# Side-chain substitutions in a minibinder against a DUF35 protein

The target is a bacterial DUF35 domain-containing protein.

Target sequence: MQGKITPKPTVETAPYWEACRNHELLIQQCSTCHHFQFYPRLMCTKCTNRKMQWKRATGHGTVKSFTIVHRAISKVYQMEAPYVVALIQLEEGPTMMSNIIKCNLQAVEIGMKVKVEFETWSESMTVPQFTPV

Starting binder sequence: HHHHRNYRRRVLRRRAPNGTVYLIEFLQDEDDPDPIILVSYAFESEDEEVGLLGPLGMMSAEEFVSVINLLMAAVDGPRFTSYEELLEWFESQ

The predicted pose of the binder on its target:
């Protein structure tokens, strides 16, 4: 994978990245109102309580919307041929952005069922991607 | 200049007048807006939650705007017609 890019983990995001190394997708659930949220925070985005628990998501979701990146880059830079960036609504409710991989680009559509597949991009970075089911 | 092709991390942050906070982290050469790698996007508002903990693949500045607009559409945020407009919006705090 090009661009050996390492995210800068925060106190809030570190458990997410650790779980990715183990091929697990973590989300948070409020212990009080049971709301699920994707982006890690210290408190629930719905009810503001600070009792957030980490939960392993099933990794299943549906494509909510997408765009195709065609990359109009100068010939100095090598680029992967077109790829899909999608908003994925997880089975648990939250929406996350990721790439759709291992799929004919023309087959991607809104409502398509997908599941998480982890890709190791470097010794320090494993990222969730999504594949058709 | 002797900067080898290392991407530099950029962070754009803005609080909208309604109190919503947008945070975008991406990688780019300072002298060349292409390619861009979107690293993370965080949005905080009432009931809608959309996020990215990336990175994503490389994209042109024009395609970066399209991807950001996808996130913005999901949260009823502003839409941008160019990379320069996007930067200006974030810098107009």
């Amino acid at each position: 994978m090009q661009g050996k890019i390492t995210p800068k983990p925060t106190v809030e995001t570190a458990p997410y990245w650790e779980a990715c190394r183990n091929h697990e997708l973590l989300i948070q659930q409020c212990s009080t109102c049971h709301h699920f949220q994707f982006y890690p925070r210290l408190m629930c985005t719905k009810c503001t309580n600070r009792k957030m628990q980490w939960k392993r998501a099933t990794g299943h979701g549906t494509v909510k919307s997408f765009t195709i990146v065609h990359r109009a880059i100068s010939k100095v830079y090598q680029m992967e041929a077109p790829y899909v960036v999608a908003l994925i609504q997880l089975e648990e409710g939250p929406t996350m952005m990721s790439n759709i991989i291992k799929c004919n680009l023309q087959a991607v559509e809104i409502g398509m069922k997908v599941k998480v597949e982890f890709e190791t991009w470097s010794e320090s970075m494993t990222v969730p991607q999504f594949t058709p089911v | 200049h002797h900067h080898h092709r290392n991407y530099r991390r950029r962070v754009l942050r803005r609080r909208a007048p309604n109190g919503t906070v947008y945070l975008i982290e991406f990688l780019q050469d300072e002298d060349d807006p292409d390619p861009i790698i979107l690293v993370s996007y965080a949005f905080e508002s009432e009931d809608e939650e959309v996020g990215l903990l990336g990175p994503l693949g490389m994209m042109s500045a024009e395609e970066f705007v399209s991807v950001i607009n996808l996130l913005m559409a999901a949260v009823d945020g502003p839409r941008f017609t160019s990379y320069e407009e996007l930067l200006e919006w974030f810098e107009s705090q």

All structures and outcomes described here are computed predictions, and none has been measured in an experiment.

Trial 1. Problem: What does R9V+L56F do to the starting binder, our first working design? Solution: It is expected to reduce affinity greatly and is set aside. Binder position 9, in the first strand, makes no lasting target contact either way. In a binder loop, Phe56 keeps the leucine's contacts with target Met97 and Ser98 but trades Val85 for Asn99. The binder also shifts, suggesting that the ring fits this spot poorly.

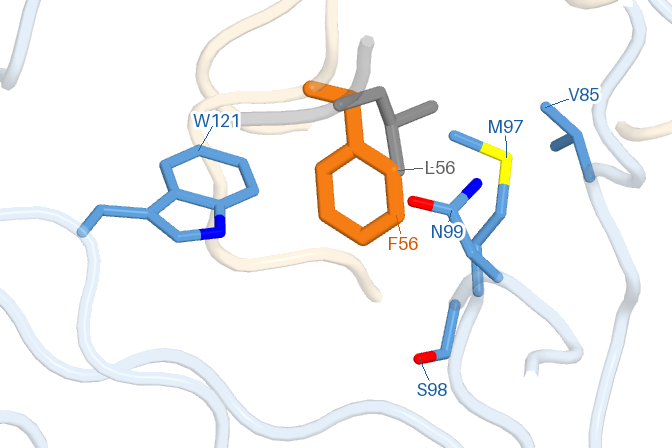
L56F, with the old side chain in gray, the new one in orange, and target Val85, Met97, Ser98 and Asn99 in blue. Only one of the repeated predictions is pictured each time, with dashes for its possible hydrogen bonds; the discussion ignores those that don't recur across predictions.

Trial 2. Problem: How does the binder fare with I37M+G51E, in its third and fourth strands? Solution: The pair is computed to be highly unfavorable and is dropped. Beforehand, binder Ile37 touches target Ile5, and binder Gly51 shares a backbone hydrogen bond with target Met97. The variant cannot be placed reliably, so crowding of that strand pairing by glutamate is only a guess.

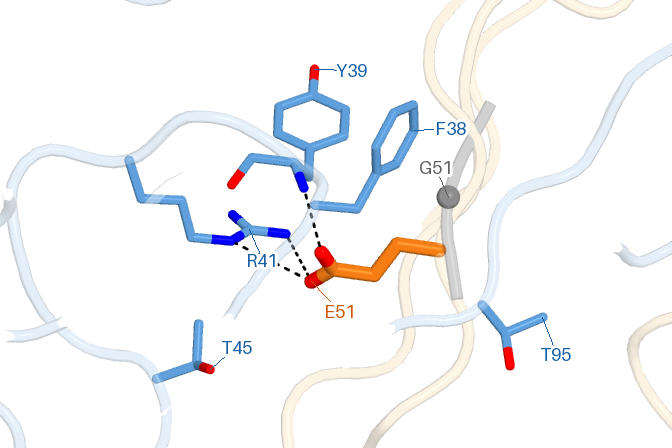
G51E beside target Phe38, Tyr39, Arg41 and Thr95.

Trial 3. Problem: What happens when D34L+E49S replaces two acidic side chains? Solution: Affinity is expected to fall sharply, so the working design stands. Binder loop position 34 loses its contact with target Ile73. In the fourth strand, Ser49 still meets target Gln37 and adds hydrogen bonds to the backbones of Phe38 and Thr95, while binder Leu70 leaves target Met97. Extra hydrogen bonds need not mean a better design.

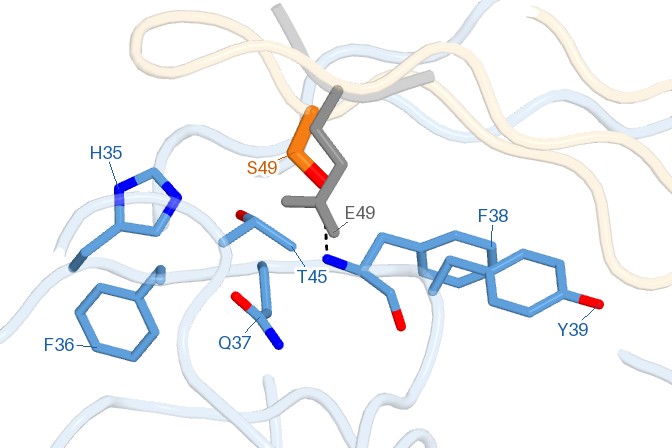
E49S near target His35, Gln37, Phe38 and Thr45.

Trial 4. Problem: What follows from L52F+G54D, in the fourth strand and the loop after it? Solution: The result is computed to be strongly unfavorable and is not kept. Binder Phe52 touches target Met97 as leucine does. Binder Gly54 only grazes target Pro7 and Trp17, whereas aspartate lies against Val127. A charge beside that nonpolar side chain may be costly, as may the loss of glycine's flexibility, but neither substitution is tested alone.

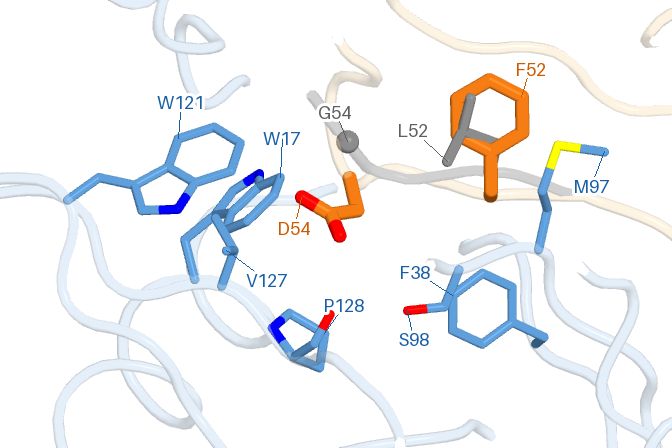
L52F+G54D among target Trp17, Phe38, Met97 and Val127.

Trial 5. Problem: How does E49R+G57S compare with the working design? Solution: It is expected to reduce affinity greatly and is discarded. Originally, binder Glu49 contacts target Gln37, and the backbone of binder loop residue Gly57 hydrogen-bonds to target Tyr83. The variant has no dependable binding arrangement, so contacts cannot show whether the charge reversal or the altered loop matters more.

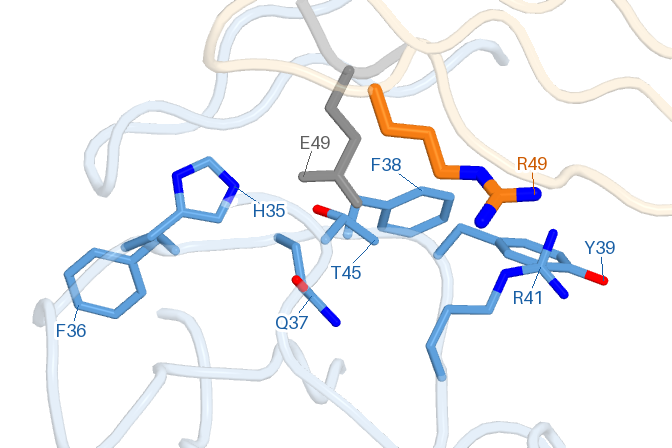
E49R with target His35, Gln37, Arg41 and Thr45.

Trial 6. Problem: What is the effect of the single loop substitution P55V? Solution: It is computed to be very unfavorable, and proline stays. Binder Pro55 nestles against target Pro7, Trp121 and Met125. Valine loses Met125, and the binder moves, gaining a hydrogen bond from its Leu56 backbone to target Asn99. Both side chains are small and nonpolar, so the proline ring probably matters for the shape it gives the loop.

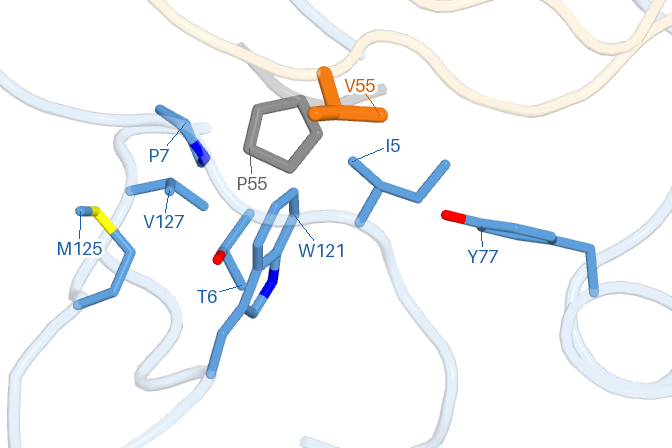
P55V beside target Pro7, Trp121 and Met125.

Trial 7. Problem: What does E49I do on its own? Solution: A large loss of affinity is expected, so glutamate remains. Binder Ile49 exchanges target Gln37 for Tyr39 and Thr45, while binder Asp34 and Leu70 lose their respective contacts with target Ile73 and Met97. This single substitution shows that position 49 is sensitive, perhaps because its partly polar surroundings suit a flexible, acidic side chain.

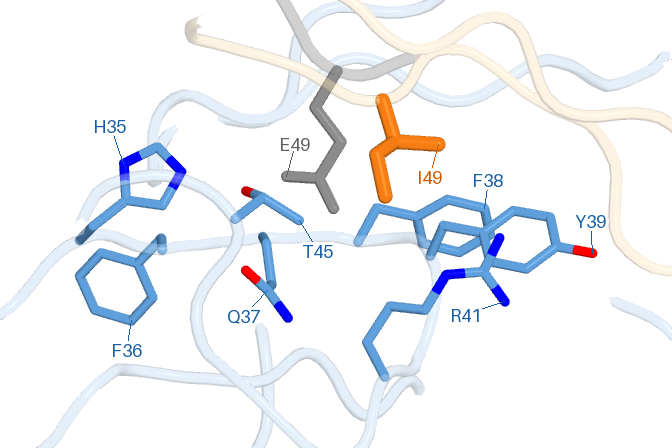
E49I near target Gln37, Tyr39 and Thr45.

Trial 8. Problem: How do the valines of L27V+A42V fare in the second and third strands? Solution: Together they are computed to be unfavorable and are left out. Binder position 27 still touches target Ile5, and binder position 42 still touches target Tyr39. Only the contact between binder Asp34 and target Ile73 disappears, which leaves the result largely unexplained.

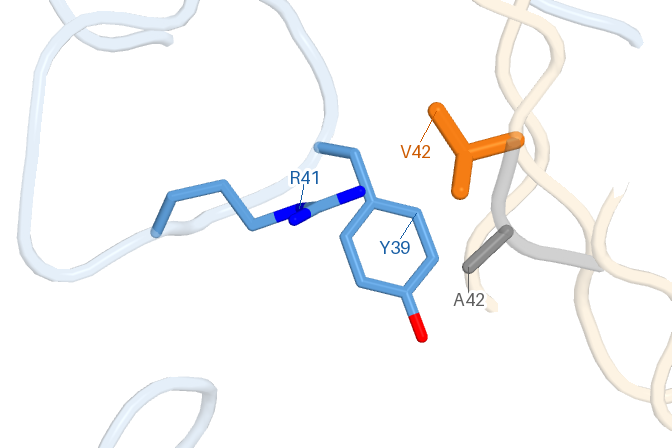
A42V next to target Tyr39 and Arg41.

Trial 9. Problem: What comes of E49I+G51A, both in the fourth strand? Solution: The pair is expected to reduce affinity sharply and is not adopted. No reliable complex emerges in which to follow the original contacts with target Gln37 and Met97. E49I alone is already damaging but can still be placed, suggesting that even a methyl group at binder position 51 disturbs the strand pairing.

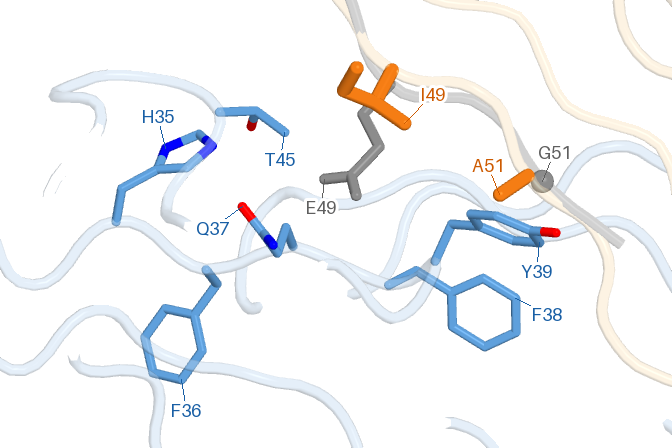
E49I+G51A with target Gln37, Phe38, Tyr39 and Thr45.

Trial 10. Problem: What does S40G+A42T do in the third strand? Solution: It is computed to be unfavorable, leaving the working design unchanged. Binder position 40 gives up a faint contact with target Tyr39. Binder Thr42 keeps the alanine's contact with that tyrosine and adds a hydrogen bond to target Arg41. The gain may be outweighed by glycine loosening the strand, or by binder Leu70 parting from target Met97.

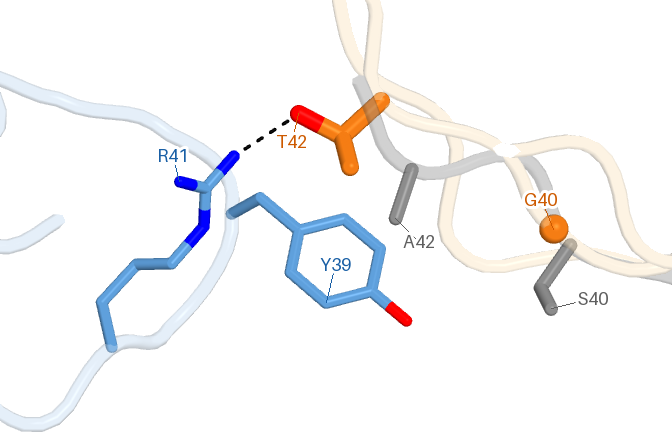
S40G+A42T beside target Tyr39 and Arg41.

Trial 11. Problem: What happens when E63D shortens an acidic side chain in the binder's first helix? Solution: Predicted affinity is essentially unchanged, and the working design keeps Glu63. Aspartate loses some packing against target His70 but preserves the hydrogen bonds to the backbones of His70 and Arg71. Those bonds appear to matter more than side-chain length.

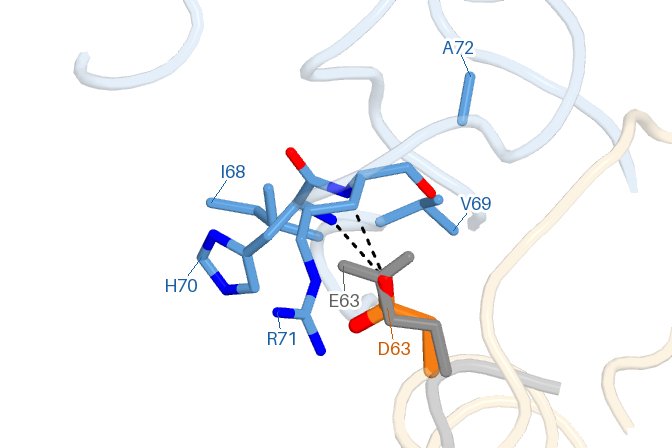
E63D near target Val69, His70 and Arg71.

Trial 12. Problem: How does the design respond to I37Q+L70Y? Solution: The combination is computed to be highly unfavorable and is dropped. Binder Gln37 still touches target Ile5. In the helix, binder Tyr70 adds hydrogen bonds to target Ser65, Phe66 and Leu87 but loses the leucine's contact with Met97. Binder Val50 also leaves target Thr95, and binder Val67 leaves target Val85 and Met97, so the larger ring may prop the surfaces apart.

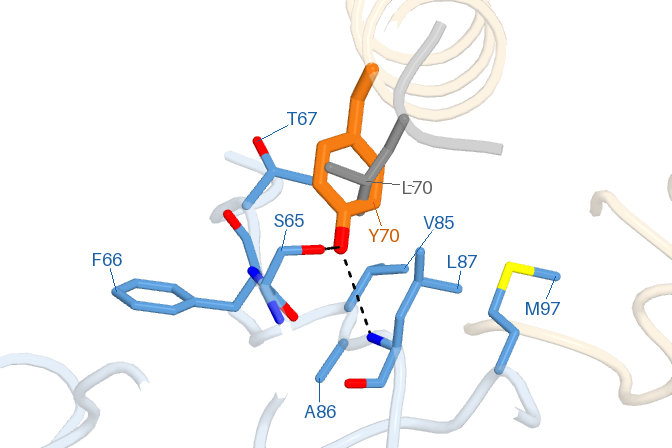
L70Y among target Ser65, Phe66, Leu87 and Met97.

Trial 13. Problem: What is the outcome of E49Q+G51H? Solution: It is expected to reduce affinity greatly, and neither substitution is kept. Binder Gln49 touches target Thr45 instead of Gln37. Binder His51 retains the backbone bond to target Met97 and reaches Phe38 and Tyr39, but neighboring binder Val50 loses target Thr95. Making room for histidine may distort the strand, although the lost charge at position 49 could also contribute.

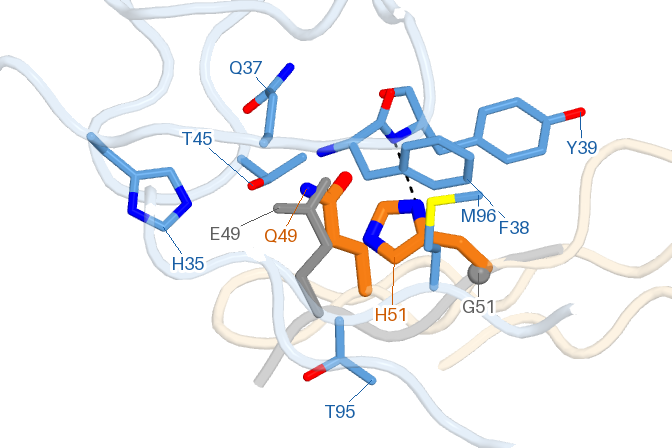
E49Q+G51H with target Gln37, Phe38, Tyr39, Thr45 and Thr95.

Trial 14. Problem: What do the nonpolar exchanges L52V+M59L do? Solution: They are computed to be strongly unfavorable and are set aside. Binder Val52 still meets target Met97, and binder loop position 59 still only brushes target Val69 and Tyr83. The losses lie elsewhere, including binder Leu56 against target Val85 and the bond from binder Glu63 to target His70, which suggests an indirect effect on the fit.

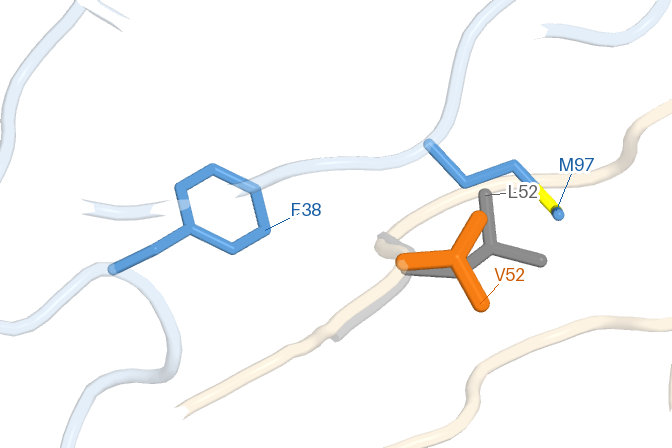
L52V next to target Phe38 and Met97.

Trial 15. Problem: How does the design respond to I37Y+M58E? Solution: The pair is expected to enhance affinity and joins the working design. In the third strand, binder Tyr37 keeps target Ile5 and also reaches Tyr77. Binder loop residue Glu58 retains its backbone bond to target Tyr83, adds contacts with Ala72, Ile73, Ser74 and Tyr77, and hydrogen-bonds to Ile73 and Ser74. A carboxylate suits exposed backbone amides and a serine hydroxyl, though either substitution could supply the gain.

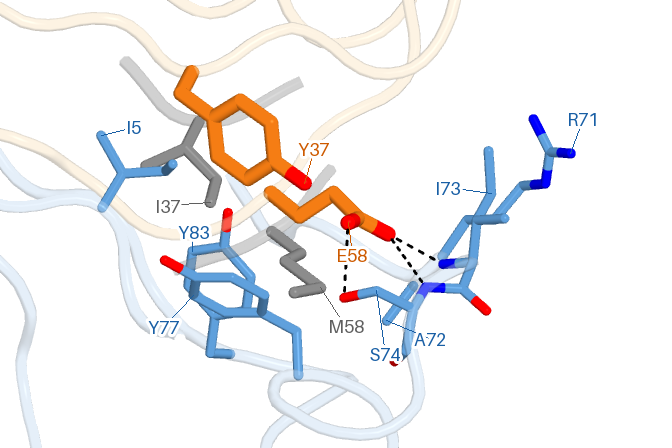
I37Y+M58E among target Ile5, Ile73, Ser74, Tyr77 and Tyr83.

Trial 16. Problem: What follows from L23E+P35V, in the second and third strands? Solution: The change is computed to be favorable, and both substitutions are carried forward. Binder position 23 has no persistent target contact before or after, and binder Val35 touches target Ile73 just as proline does. The contacts do not explain the gain, although valine generally suits a strand better than proline.

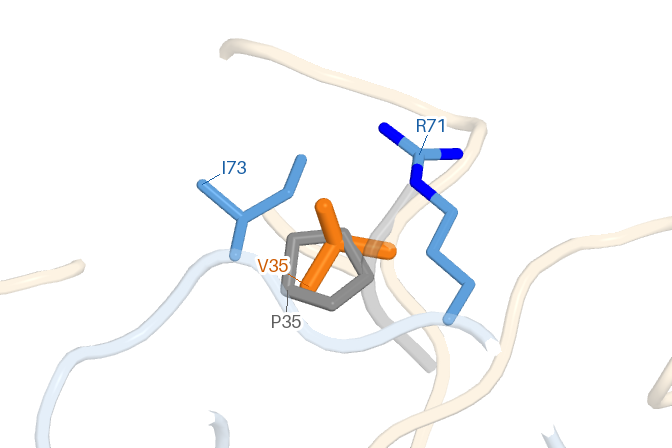
P35V beside target Arg71 and Ile73.

Trial 17. Problem: How does D47L+L52F compare with the working design? Solution: It is expected to reduce affinity and is not retained. Binder loop position 47 loses a marginal contact with target Lys46. Binder Phe52 stays against target Met97, but binder Leu56 loses that partner and binder Leu70 rearranges its contacts. The ring may displace its neighbors, though, as in trial 4, it arrives with another substitution.

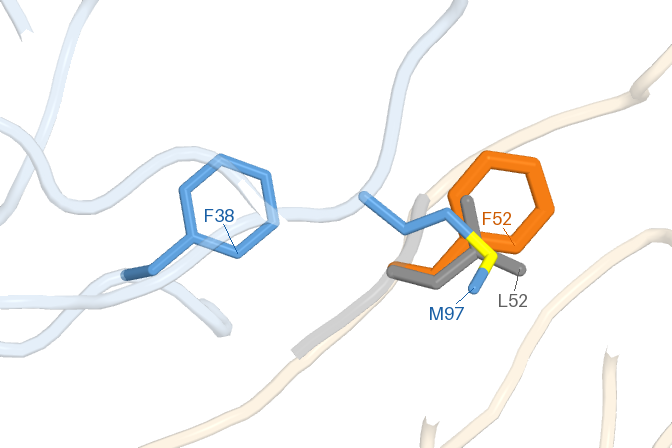
L52F with target Phe38 and Met97.

Trial 18. Problem: What happens when Y41A removes a ring from the third strand? Solution: It is expected to enhance affinity and enters the working design. Binder position 41 only skims target Tyr39 in either form. Elsewhere, binder Glu23 gains a salt bridge with target Arg41, and binder Glu49 trades a hydrogen bond to the target's Tyr39 backbone for bonds to His35 and Thr45. Less bulk apparently lets these polar groups settle into better positions.

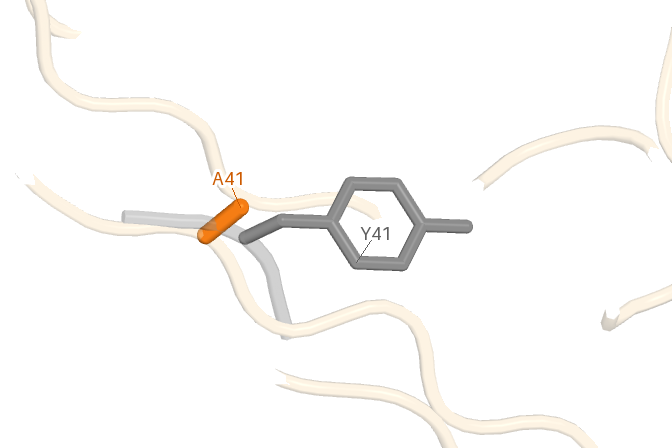
Y41A, with no target residue near enough to be drawn.

Trial 19. Problem: What do the aromatic side chains of P55W+V67Y do? Solution: They are computed to be unfavorable and are left out. Binder Trp55 keeps target Trp121 but loses the proline's contacts with Ile5, Pro7 and Met125. In the helix, binder Tyr67 adds contact with target Val69 and a hydrogen bond to Tyr83, while binder Gly57 and Glu58 lose their backbone bonds to that same residue. The new tyrosine may compete with the loop, or tryptophan may reshape it.

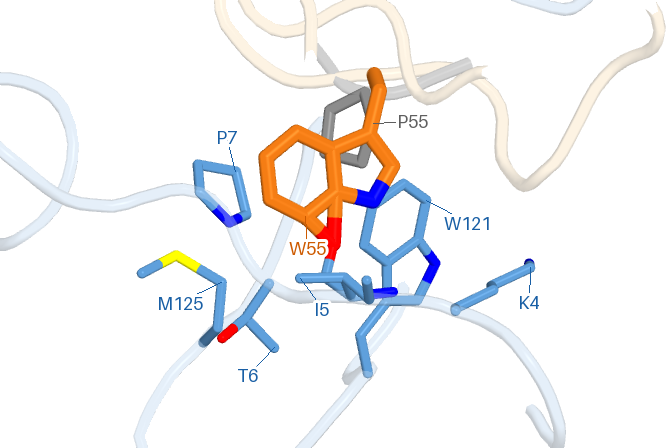
P55W near target Ile5, Pro7, Trp121 and Met125.

The best design overall is the one from trial 18. It carries L23E+P35V+I37Y+Y41A+M58E and is computed to be far more favorable than the start.

Final binder sequence: HHHHRNYRRRVLRRRAPNGTVYEIEFLQDEDDPDVIYLVSAAFESEDEEVGLLGPLGEMSAEEFVSVINLLMAAVDGPRFTSYEELLEWFESQ

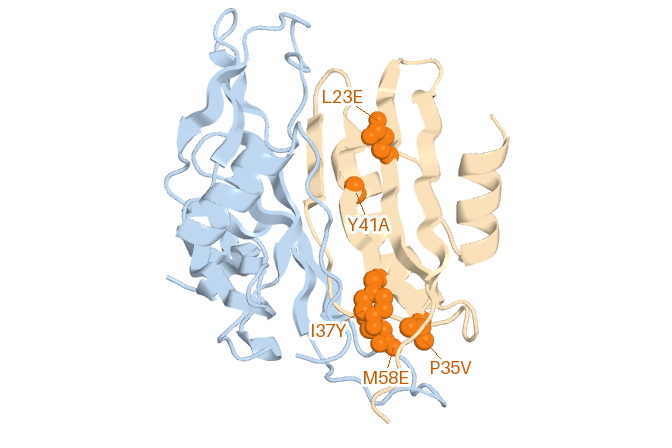
The whole final complex, with the target in pale blue, the binder in pale orange, and side chains that differ from the start as orange spheres.

The predictions favor a binder whose fourth strand pairs with the target backbone at Thr95 and Met97. Glycine looks best at binder position 51, since every variant replacing it fares far worse, albeit with a second substitution. Glutamate is preferred at binder position 49, where it hydrogen-bonds to target His35 and Thr45.

Around that strand, they favor aliphatic side chains of moderate size. Binder Leu52, Val67, Leu70 and Leu71 surround target Met97, binder Leu56 covers target Val85, and binder Leu53 sits among target Tyr16, Trp17, Phe38, Tyr39 and Pro40. Proline is preferred at binder position 55, against target Pro7, Trp121 and Met125.

Polar contacts complete the modelled interface. Binder Glu23 and Glu44 form salt bridges with target Arg41, either acidic side chain at binder position 63 reaches the target backbone at His70 and Arg71, and the binder backbone at 57 and 58 holds target Tyr83. Alanine is favored over tyrosine at binder position 41. Binder Glu23 with Val35, and Tyr37 with Glu58, are favored as pairs, although the latter pair's added contacts do not persist in the final model.

The predictions argue against variants that put aromatic rings at binder positions 52, 55, 56, 67 or 70, or that replace the glycines at 51, 54 and 57, with the caution that this evidence comes from paired substitutions. They also tend to disfavor new hydrogen bonds that come at the expense of existing packing around target Met97.